# Changes to an antibody Fv against a DUF2624 protein

The target is a DUF2624 domain-containing protein from Bacillaceae.

Target sequence, possibly a single domain: MNSMLKKMILNKLKQVSTEELLHYSKQYDIPVTKRQAEQITAYLRKTEFDPFSEKERMVLFKELAKMTNVETAKKANKLFKQLTKEYGIDSWFY

Starting heavy (HC) and light (LC) chains, each numbered sequentially: VH: EVQLQQSGAELVKPGASVKLSCTASGFLLRRYPIHWVKQRPEQGLEWIGRIDPYNGDTKYDPKFQGKATITADTSSNSAYLQLSSLTSEDTAVYYCSRSLFFGTLAYWGQGTLVTVSA VL: DIQMTQSPSSLSASLGGKVTITCKASQDIGFKLAWYQHKPGKGPRLLIHYADILHPGIPSRFSGSGSGRDYSFSISNLEPEDIATYYCLQYYSPPTFGGGTKLEIK

Predicted starting complex, target first:
Amino acid sequence: MNSMLKKMILNKLKQVSTEELLHYSKQYDIPVTKRQAEQITAYLRKTEFDPFSEKERMVLFKELAKMTNVETAKKANKLFKQLTKEYGIDSWFY
Amino acid sequence: EVQLQQSGAELVKPGASVKLSCTASGFLLRRYPIHWVKQRPEQGLEWIGRIDPYNGDTKYDPKFQGKATITADTSSNSAYLQLSSLTSEDTAVYYCSRSLFFGTLAYWGQGTLVTVSA
Amino acid sequence: DIQMTQSPSSLSASLGGKVTITCKASQDIGFKLAWYQHKPGKGPRLLIHYADILHPGIPSRFSGSGSGRDYSFSISNLEPEDIATYYCLQYYSPPTFGGGTKLEIK
Repeated sequence: MNSMLKKMILNKLKQVSTEELLHYSKQYDIPVTKRQAEQITAYLRKTEFDPFSEKERMVLFKELAKMTNVETAKKANKLFKQLTKEYGIDSWFY
Repeated sequence: EVQLQQSGAELVKPGASVKLSCTASGFLLRRYPIHWVKQRPEQGLEWIGRIDPYNGDTKYDPKFQGKATITADTSSNSAYLQLSSLTSEDTAVYYCSRSLFFGTLAYWGQGTLVTVSA
Repeated sequence: DIQMTQSPSSLSASLGGKVTITCKASQDIGFKLAWYQHKPGKGPRLLIHYADILHPGIPSRFSGSGSGRDYSFSISNLEPEDIATYYCLQYYSPPTFGGGTKLEIK
């Protein structure tokens, strides 16, 4: 039913540029370096995942923490959950 | 709680200018675009423009270019709409609104009535 | 510039009934369509975004559907509080509103 919005969200995550990621990093106070942003965007482009799956989010969280640190990964996960709540799609989490 | 508090009603003369304010609480202004929307009496809603408060970029409907100027002050968590060279066509209620991230206008102020009268 | 044609301009319906409002875009807007309720003295209230996603706190008796250029909005089990003017908004490009639909309950 709402597969088009979910597809749009996944495409945006996989297609985010290093420049966009650094912009959002500063905008939301989630610190990443340029090198870390390059690693994150490369990982997202090559990795299939469903960010609404708790299991797959935990894998993504661990990888993000390796590329940055645990605090940065926690902030990113919290931001994603906040944005999905504002969209009214937090019920998509499983 | 996300709130947008708008400044009070204005009674102004033709040819003058007015500056309306919109103060955000419950979120940081720099994180979301702020839009302005006009509603004339007995008329529908018209989008005026928006500001991206992170970089200050603005975009306006062509009908409002030269009429409206949108600014933001992240230190006061406020956005502003300035209307110049006022005429009776500018008599309206003006709303500010915050969008969802990559989304539509989700949160709205209470509106500010501007009355242009000689 | 994308134009939105909203129909009808006014409606009258009975309590407990159902109404449907439509918006047609001048081009494909890719589901980037929202519906608002507007009452005098208040700011517009977002009901539905992305064609069919309920905004948090909006009752499920409000619904939306559509794709491409053609979108519909329905209210079922009409209540007195539903007396308002309803607008669609496209946000695929710089936003434009439909002309509005004034709903009265008899």

All structures here are predicted, and every outcome is computed from them rather than measured.

## Step 1: LC H49Y

LC His49, a framework residue, rests against target Tyr87 and hydrogen-bonds to its backbone. When H49Y is modeled, the complex is greatly destabilized. No reliable pose emerges, so the new contacts are unknown. The longer tyrosine may not fit where histidine reaches the backbone. His49 stays.

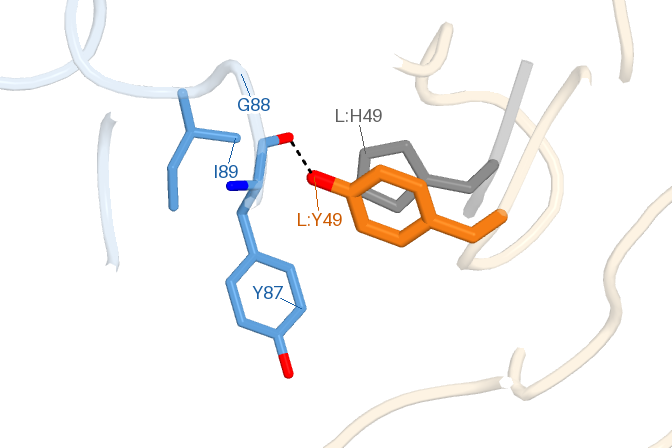
LC H49Y beside target Tyr87, Gly88 and Ile89, with the old side chain gray, the new one orange and target residues blue. The close-ups each come from a single predicted structure, whose polar contacts are dashed; the text goes by what most predictions agree on, which may be fewer bonds.

## Step 2: HC F101Y

HC Phe101 in CDR-H3 sits among target Tyr24, Tyr28 and Leu83, while its backbone hydrogen-bonds to target Tyr87. The binder with F101Y is expected to bind much less avidly than the best design so far. It cannot be placed with confidence. The only addition is a hydroxyl, which suggests that this largely hydrophobic patch lacks room or a partner for one. Phe101 stays.

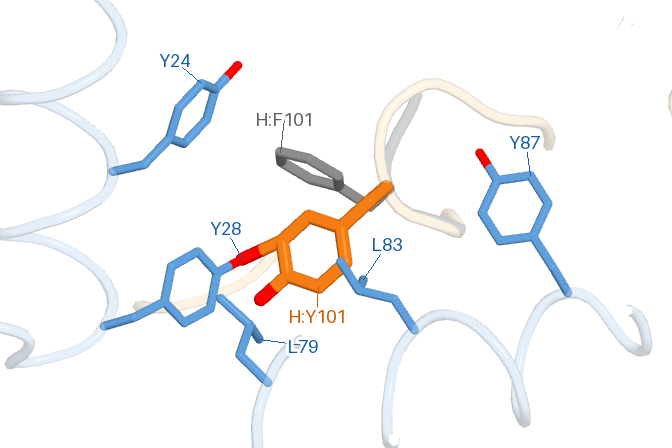
HC F101Y among target Tyr24, Tyr28, Leu79, Leu83 and Tyr87.

## Step 3: HC F102E

HC Phe102 in CDR-H3 lies against target Lys12 and Tyr24, and its backbone hydrogen-bonds to target Tyr87. F102E is worth a look because it improves predicted binding.

Glu102 keeps the backbone bond and adds a hydrogen bond to target Tyr24. Elsewhere, HC Tyr32 gains one to target Gln82. A carboxylate probably suits the tyrosine hydroxyl and nearby lysine better than a nonpolar ring does. F102E is carried forward.

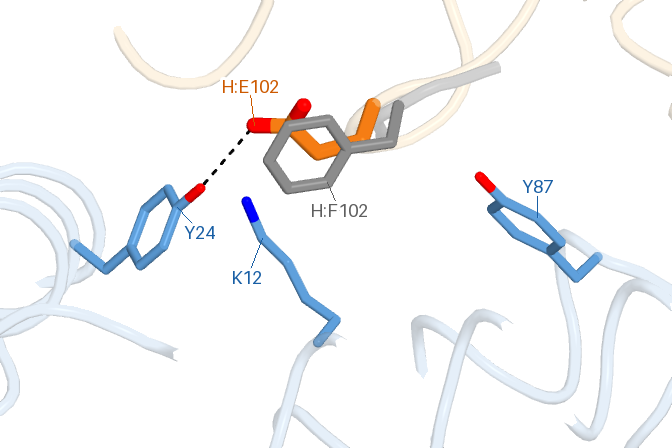
HC F102E with target Lys12, Tyr24 and Tyr87.

## Step 4: HC F101H and HC Y107I

Both changes fall in CDR-H3, where Phe101 contacts target Tyr24, Tyr28 and Leu83, and Tyr107 only grazes target Glu86. Against the best design so far, the pair likely loses heavily on predicted binding. There is no dependable pose to inspect. A smaller, more polar histidine may fill the phenylalanine's site poorly, but its effect cannot be separated from that of Y107I. Both are dropped.

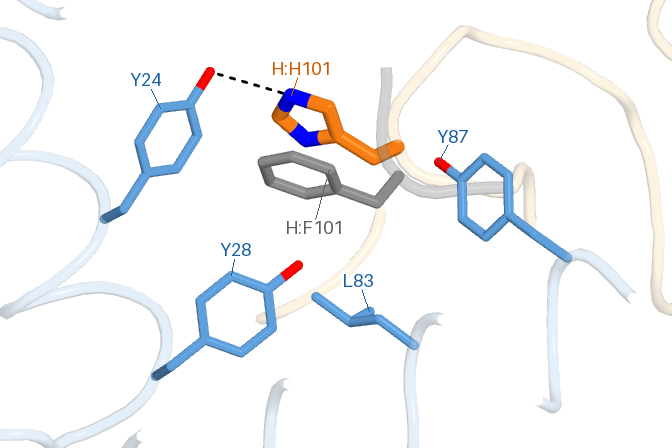
HC F101H with target Tyr24, Tyr28, Leu83 and Tyr87.

## Step 5: HC F101Y on the Glu102 background

HC Phe101, still seated against target Tyr24, Tyr28 and Leu83, again becomes tyrosine. F101Y versus the best design so far: predicted to be much weaker.

This time a pose is available, and Tyr101 has left that patch to lean on target Tyr87. Some contacts appear, including a hydrogen bond from HC Tyr107 to target Glu86. However, HC Arg30, Tyr32 and Glu102 lose their hydrogen bonds to target Gln27, Gln82 and Tyr24, respectively. The hydroxyl seems to unseat the ring and disturb the surrounding interface. The change is discarded.

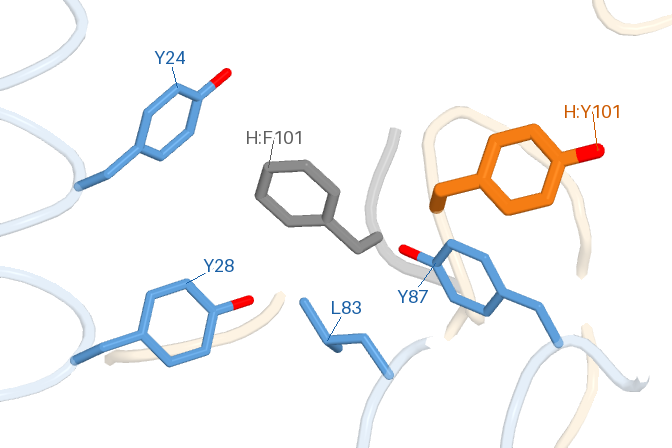
HC F101Y near target Tyr24, Tyr28, Leu83 and Tyr87.

## Step 6: HC Y54H

HC Tyr54 in CDR-H2 covers Lys26 and Gln27 on a target helix. When Y54H is modeled, the complex is strongly destabilized. His54 keeps the Lys26 contact but misses Gln27, and HC Arg30 loses its bond to that residue's backbone. LC Phe31 gains contact with target Met1. The larger ring probably covers the helix better and steadies its neighbors, and Tyr54 is retained.

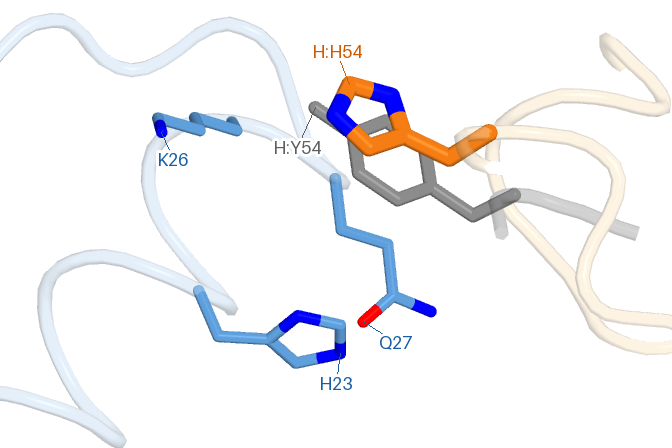
HC Y54H beside target His23, Lys26 and Gln27.

## Step 7: LC I53W

LC Ile53 in CDR-L2 touches target Leu5 and Trp92. With I53W, the binder is predicted to bind far less avidly than the best design so far.

Trp53 keeps those contacts and also reaches target Tyr87 and Ile89. Meanwhile, HC Glu102 and LC His49 lose their hydrogen bonds with Tyr87, and HC Arg31 no longer rests against target Gln27. The bulky indole apparently gains surface by displacing more valuable interactions. Ile53 stays.

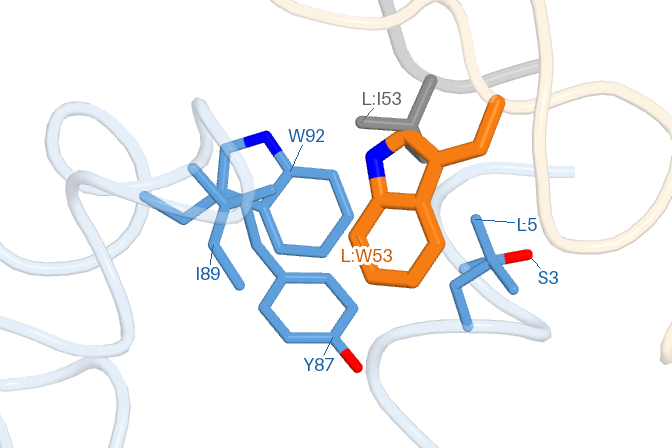
LC I53W with target Ser3, Leu5, Tyr87, Ile89 and Trp92.

## Step 8: HC R30Q and HC Y107R

HC Arg30 in CDR-H1 forms a salt bridge with target Asp29 and hydrogen-bonds to the backbone of target Lys26 and Gln27. HC Tyr107 brushes target Glu86. The pair is instructive because it severely impairs predicted binding. No trustworthy pose results. Glutamine cannot keep the salt bridge, a plausible cost, although Y107R may also contribute. Neither is kept.

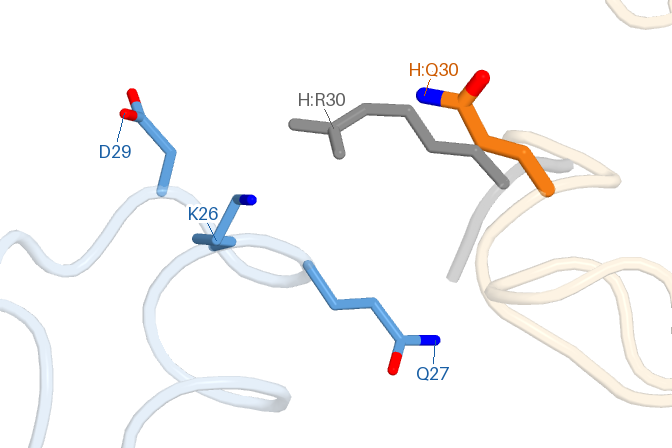
HC R30Q with target Lys26, Gln27 and Asp29.

## Step 9: HC L100D and LC H49F

HC Leu100 in CDR-H3 lies against target Glu86 and Tyr87, and LC His49 touches Tyr87 and bonds to its backbone. Against the best design so far, the pair likely loses by a wide margin on computed binding. The pose is uncertain. Phenylalanine cannot make histidine's hydrogen bond, and aspartate brings negative charge toward Glu86, so either could be responsible. Both are dropped.

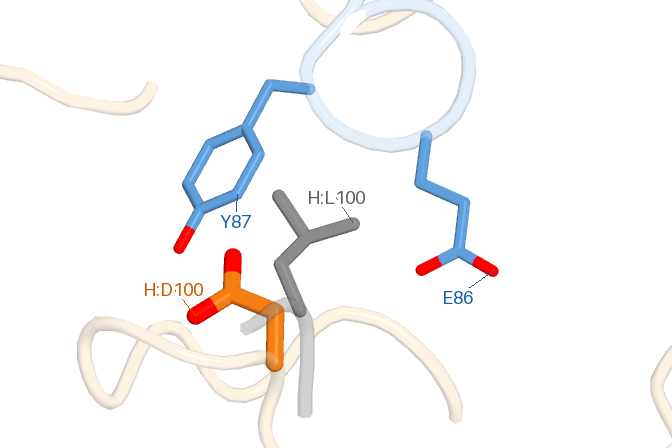
HC L100D beside target Glu86 and Tyr87.

## Step 10: HC L100D

HC Leu100, in contact with target Glu86 and Tyr87, now changes alone. L100D versus the best design so far: far weaker in the prediction. Again no pose is reliable. Aspartate is enough to do the damage, probably through lost hydrophobic contact and repulsion from Glu86. The effect of LC H49F alone remains unknown. Leu100 stays.

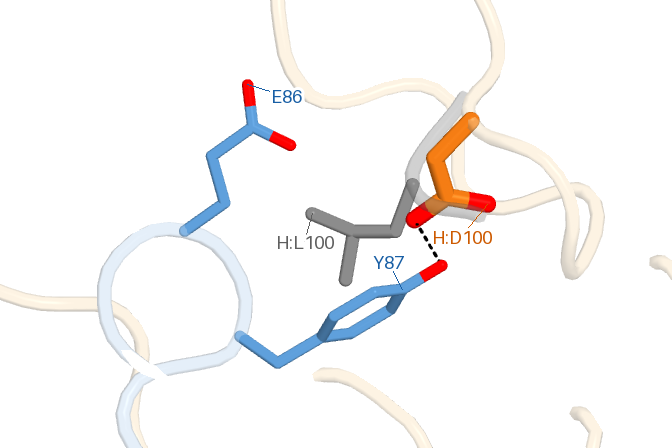
HC L100D with target Glu86 and Tyr87.

## Step 11: HC F101Y and LC F31Y

HC Phe101 occupies the patch formed by target Tyr24, Tyr28 and Leu83, while LC Phe31 in CDR-L1 touches target Met4. When both tyrosines are modeled, the complex is greatly destabilized.

LC Tyr31 still touches Met4. HC Tyr101 shifts onto target Tyr87, and the same hydrogen bonds disappear as in step 5. Since F101Y alone behaves this way, it probably accounts for the loss. Neither change is kept.

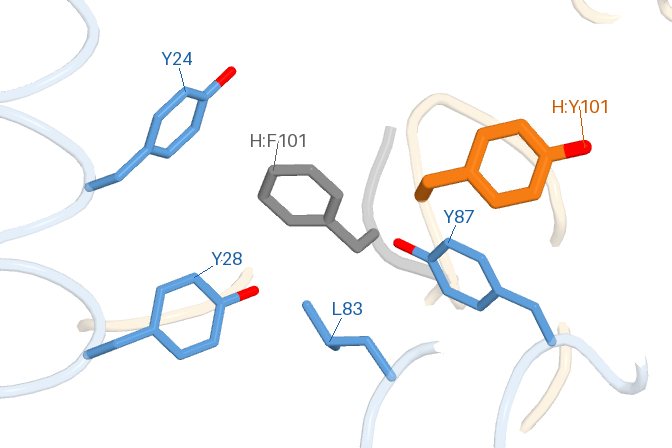
HC F101Y with target Tyr24, Tyr28, Leu83 and Tyr87.

## Step 12: LC I53M and LC P56E

In CDR-L2, Ile53 contacts target Leu5 and Trp92, and Pro56 lies along target Glu86, Tyr87 and Gly88. The binder with both changes is expected to bind about as avidly as the best design so far.

The pose, however, is different. Met53 meets target Leu22, His23 and Lys26, while the backbone of Glu56 hydrogen-bonds to target Glu19, leaving like charges close together. The tie therefore says little about how these side chains suit the original site. The pair is not adopted.

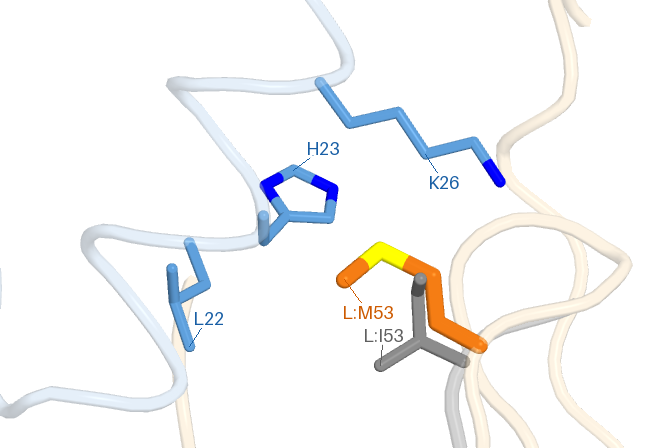
LC I53M near target Leu22, His23 and Lys26, with the old binder laid onto the new pose.

## Step 13: HC Y32F and LC L54H

HC Tyr32 in CDR-H1 hydrogen-bonds to target Gln82, and LC Leu54 in CDR-L2 makes only glancing contact with target Tyr87 and Gly88. The pair is instructive because it improves predicted binding.

Phe32 gives up the hydrogen bond and settles against target Leu83. LC His54 remains peripheral, and HC Arg31 loses its packing against target Gln27. The new hydrophobic contact is a plausible source of the gain, but neither change is tested alone. Both are carried forward with F102E.

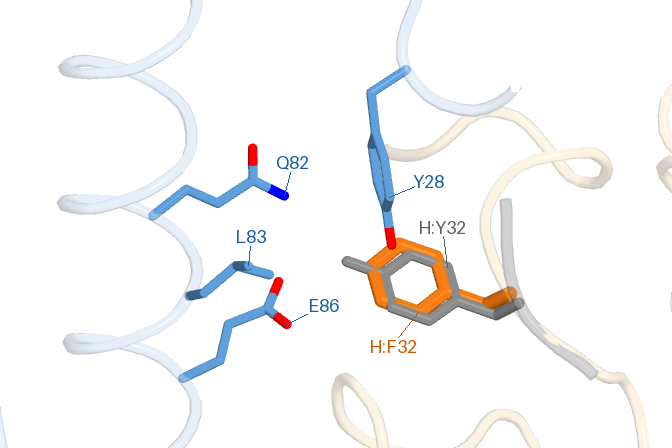
HC Y32F with target Tyr28, Gln82, Leu83 and Glu86.

## Step 14: LC Y50Q

LC Tyr50 in CDR-L2 rests on target Leu5, and its backbone hydrogen-bonds to target Asn2. Against the best design so far, Y50Q likely loses heavily on predicted binding. Gln50 still touches Leu5, but the backbone bond is gone. A flexible polar side chain probably covers the leucine and holds the loop less well than a ring. Tyr50 stays.

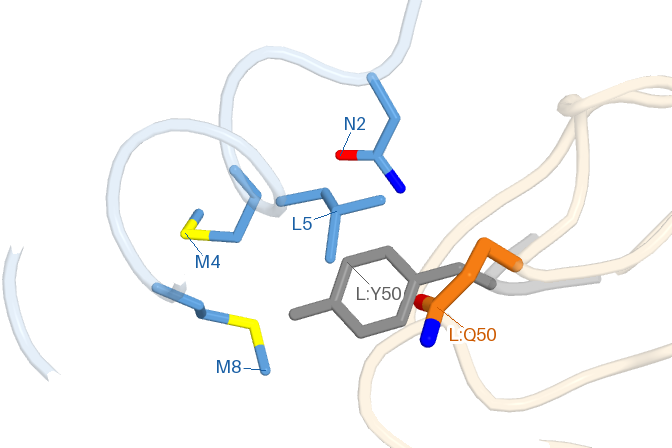
LC Y50Q with target Asn2, Met4, Leu5 and Met8.

## Step 15: HC R31L

HC Arg31 in CDR-H1 pairs with target Asp29, lies against target Tyr28 and bonds to that residue's backbone. Its own backbone bonds to target Gln27 and Tyr28. R31L versus the best design so far: predicted to be weaker.

Leu31 keeps its backbone bonds and the Tyr28 packing but loses the side-chain hydrogen bond and salt bridge. HC Arg30 also parts from Asp29, and HC Phe32 from target Leu83. Lost charge pairing probably drives the decline, with the surviving contacts perhaps limiting it. Arg31 is retained.

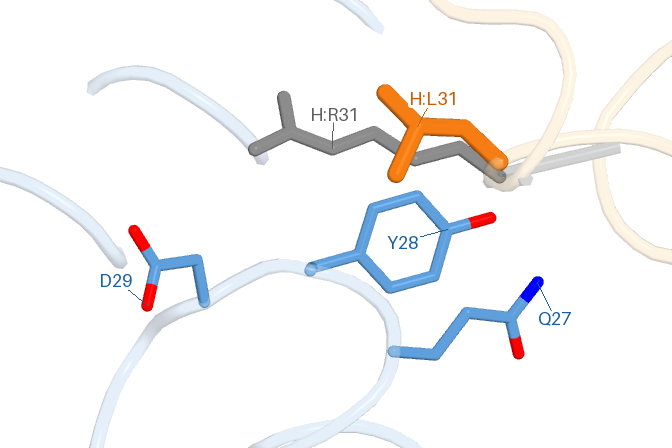
HC R31L beside target Gln27, Tyr28 and Asp29.

## Step 16: HC F32K

HC Phe32 sits against target Leu83. When F32K is modeled, the complex is severely destabilized. No convincing pose is found. A charged lysine is presumably a poor partner for the leucine at a position that accommodates either tyrosine or phenylalanine. Phe32 stays.

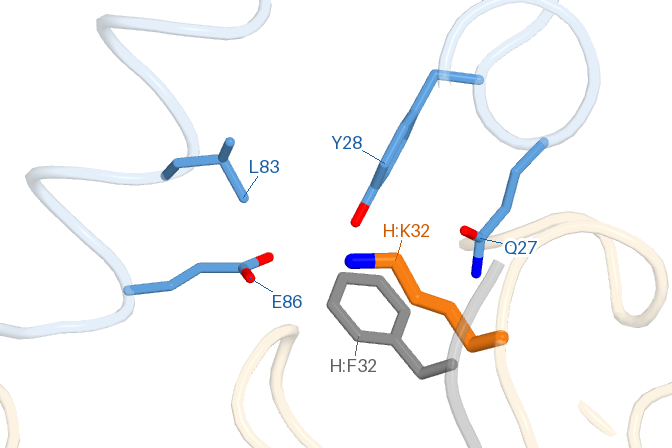
HC F32K with target Gln27, Tyr28, Leu83 and Glu86.

## The resulting design

The best design overall carries HC Y32F, HC F102E and LC L54H. It is predicted to bind far better than the starting design, and its interface is modeled with confidence.

Final sequences: VH: EVQLQQSGAELVKPGASVKLSCTASGFLLRRFPIHWVKQRPEQGLEWIGRIDPYNGDTKYDPKFQGKATITADTSSNSAYLQLSSLTSEDTAVYYCSRSLFEGTLAYWGQGTLVTVSA VL: DIQMTQSPSSLSASLGGKVTITCKASQDIGFKLAWYQHKPGKGPRLLIHYADIHHPGIPSRFSGSGSGRDYSFSISNLEPEDIATYYCLQYYSPPTFGGGTKLEIK

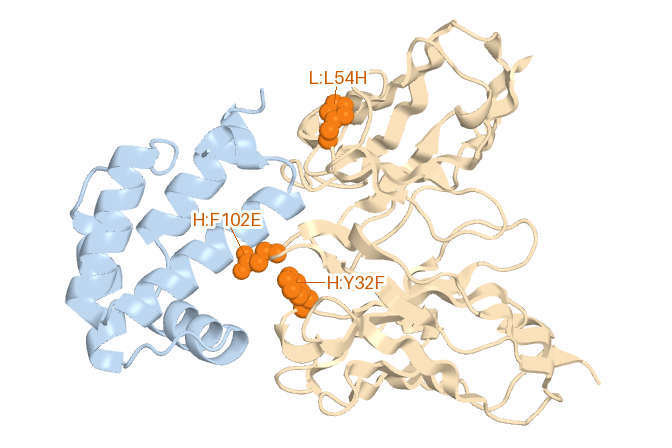
The whole final complex, with the target pale blue, the binder pale orange and side chains that differ from the start as orange spheres.

## What this target wants from a binder

The predictions favor a hydrophobic center: HC Phe101 against target Tyr24, Tyr28 and Leu83, and HC Leu100 against target Glu86 and Tyr87. HC Phe32 joins them at Leu83, although its benefit is seen only together with LC His54. At HC 102, glutamate is preferred to phenylalanine, and in the final model it hydrogen-bonds to target Tyr24 and forms a salt bridge with target Lys12.

Around this center, the favored design meets target acids with arginines: HC Arg30 and Arg31 at Asp29, and the untested HC Arg98 at Glu86. Tyrosine is preferred at HC 54, over target His23, Lys26 and Gln27, and at LC 50, over target Leu5. LC His49 bonds to the backbone of target Tyr87, and the moderately sized LC Ile53 meets target Leu5 and Trp92.

The predictions argue against a hydroxyl on HC Phe101, aspartate at HC 100, lysine at HC 32 and leucine in place of HC Arg31. They also disfavor smaller polar replacements for HC Tyr54 and LC Tyr50, and larger rings at LC 49 or 53, which appear to put the hydrogen bonds around target Tyr87 at risk.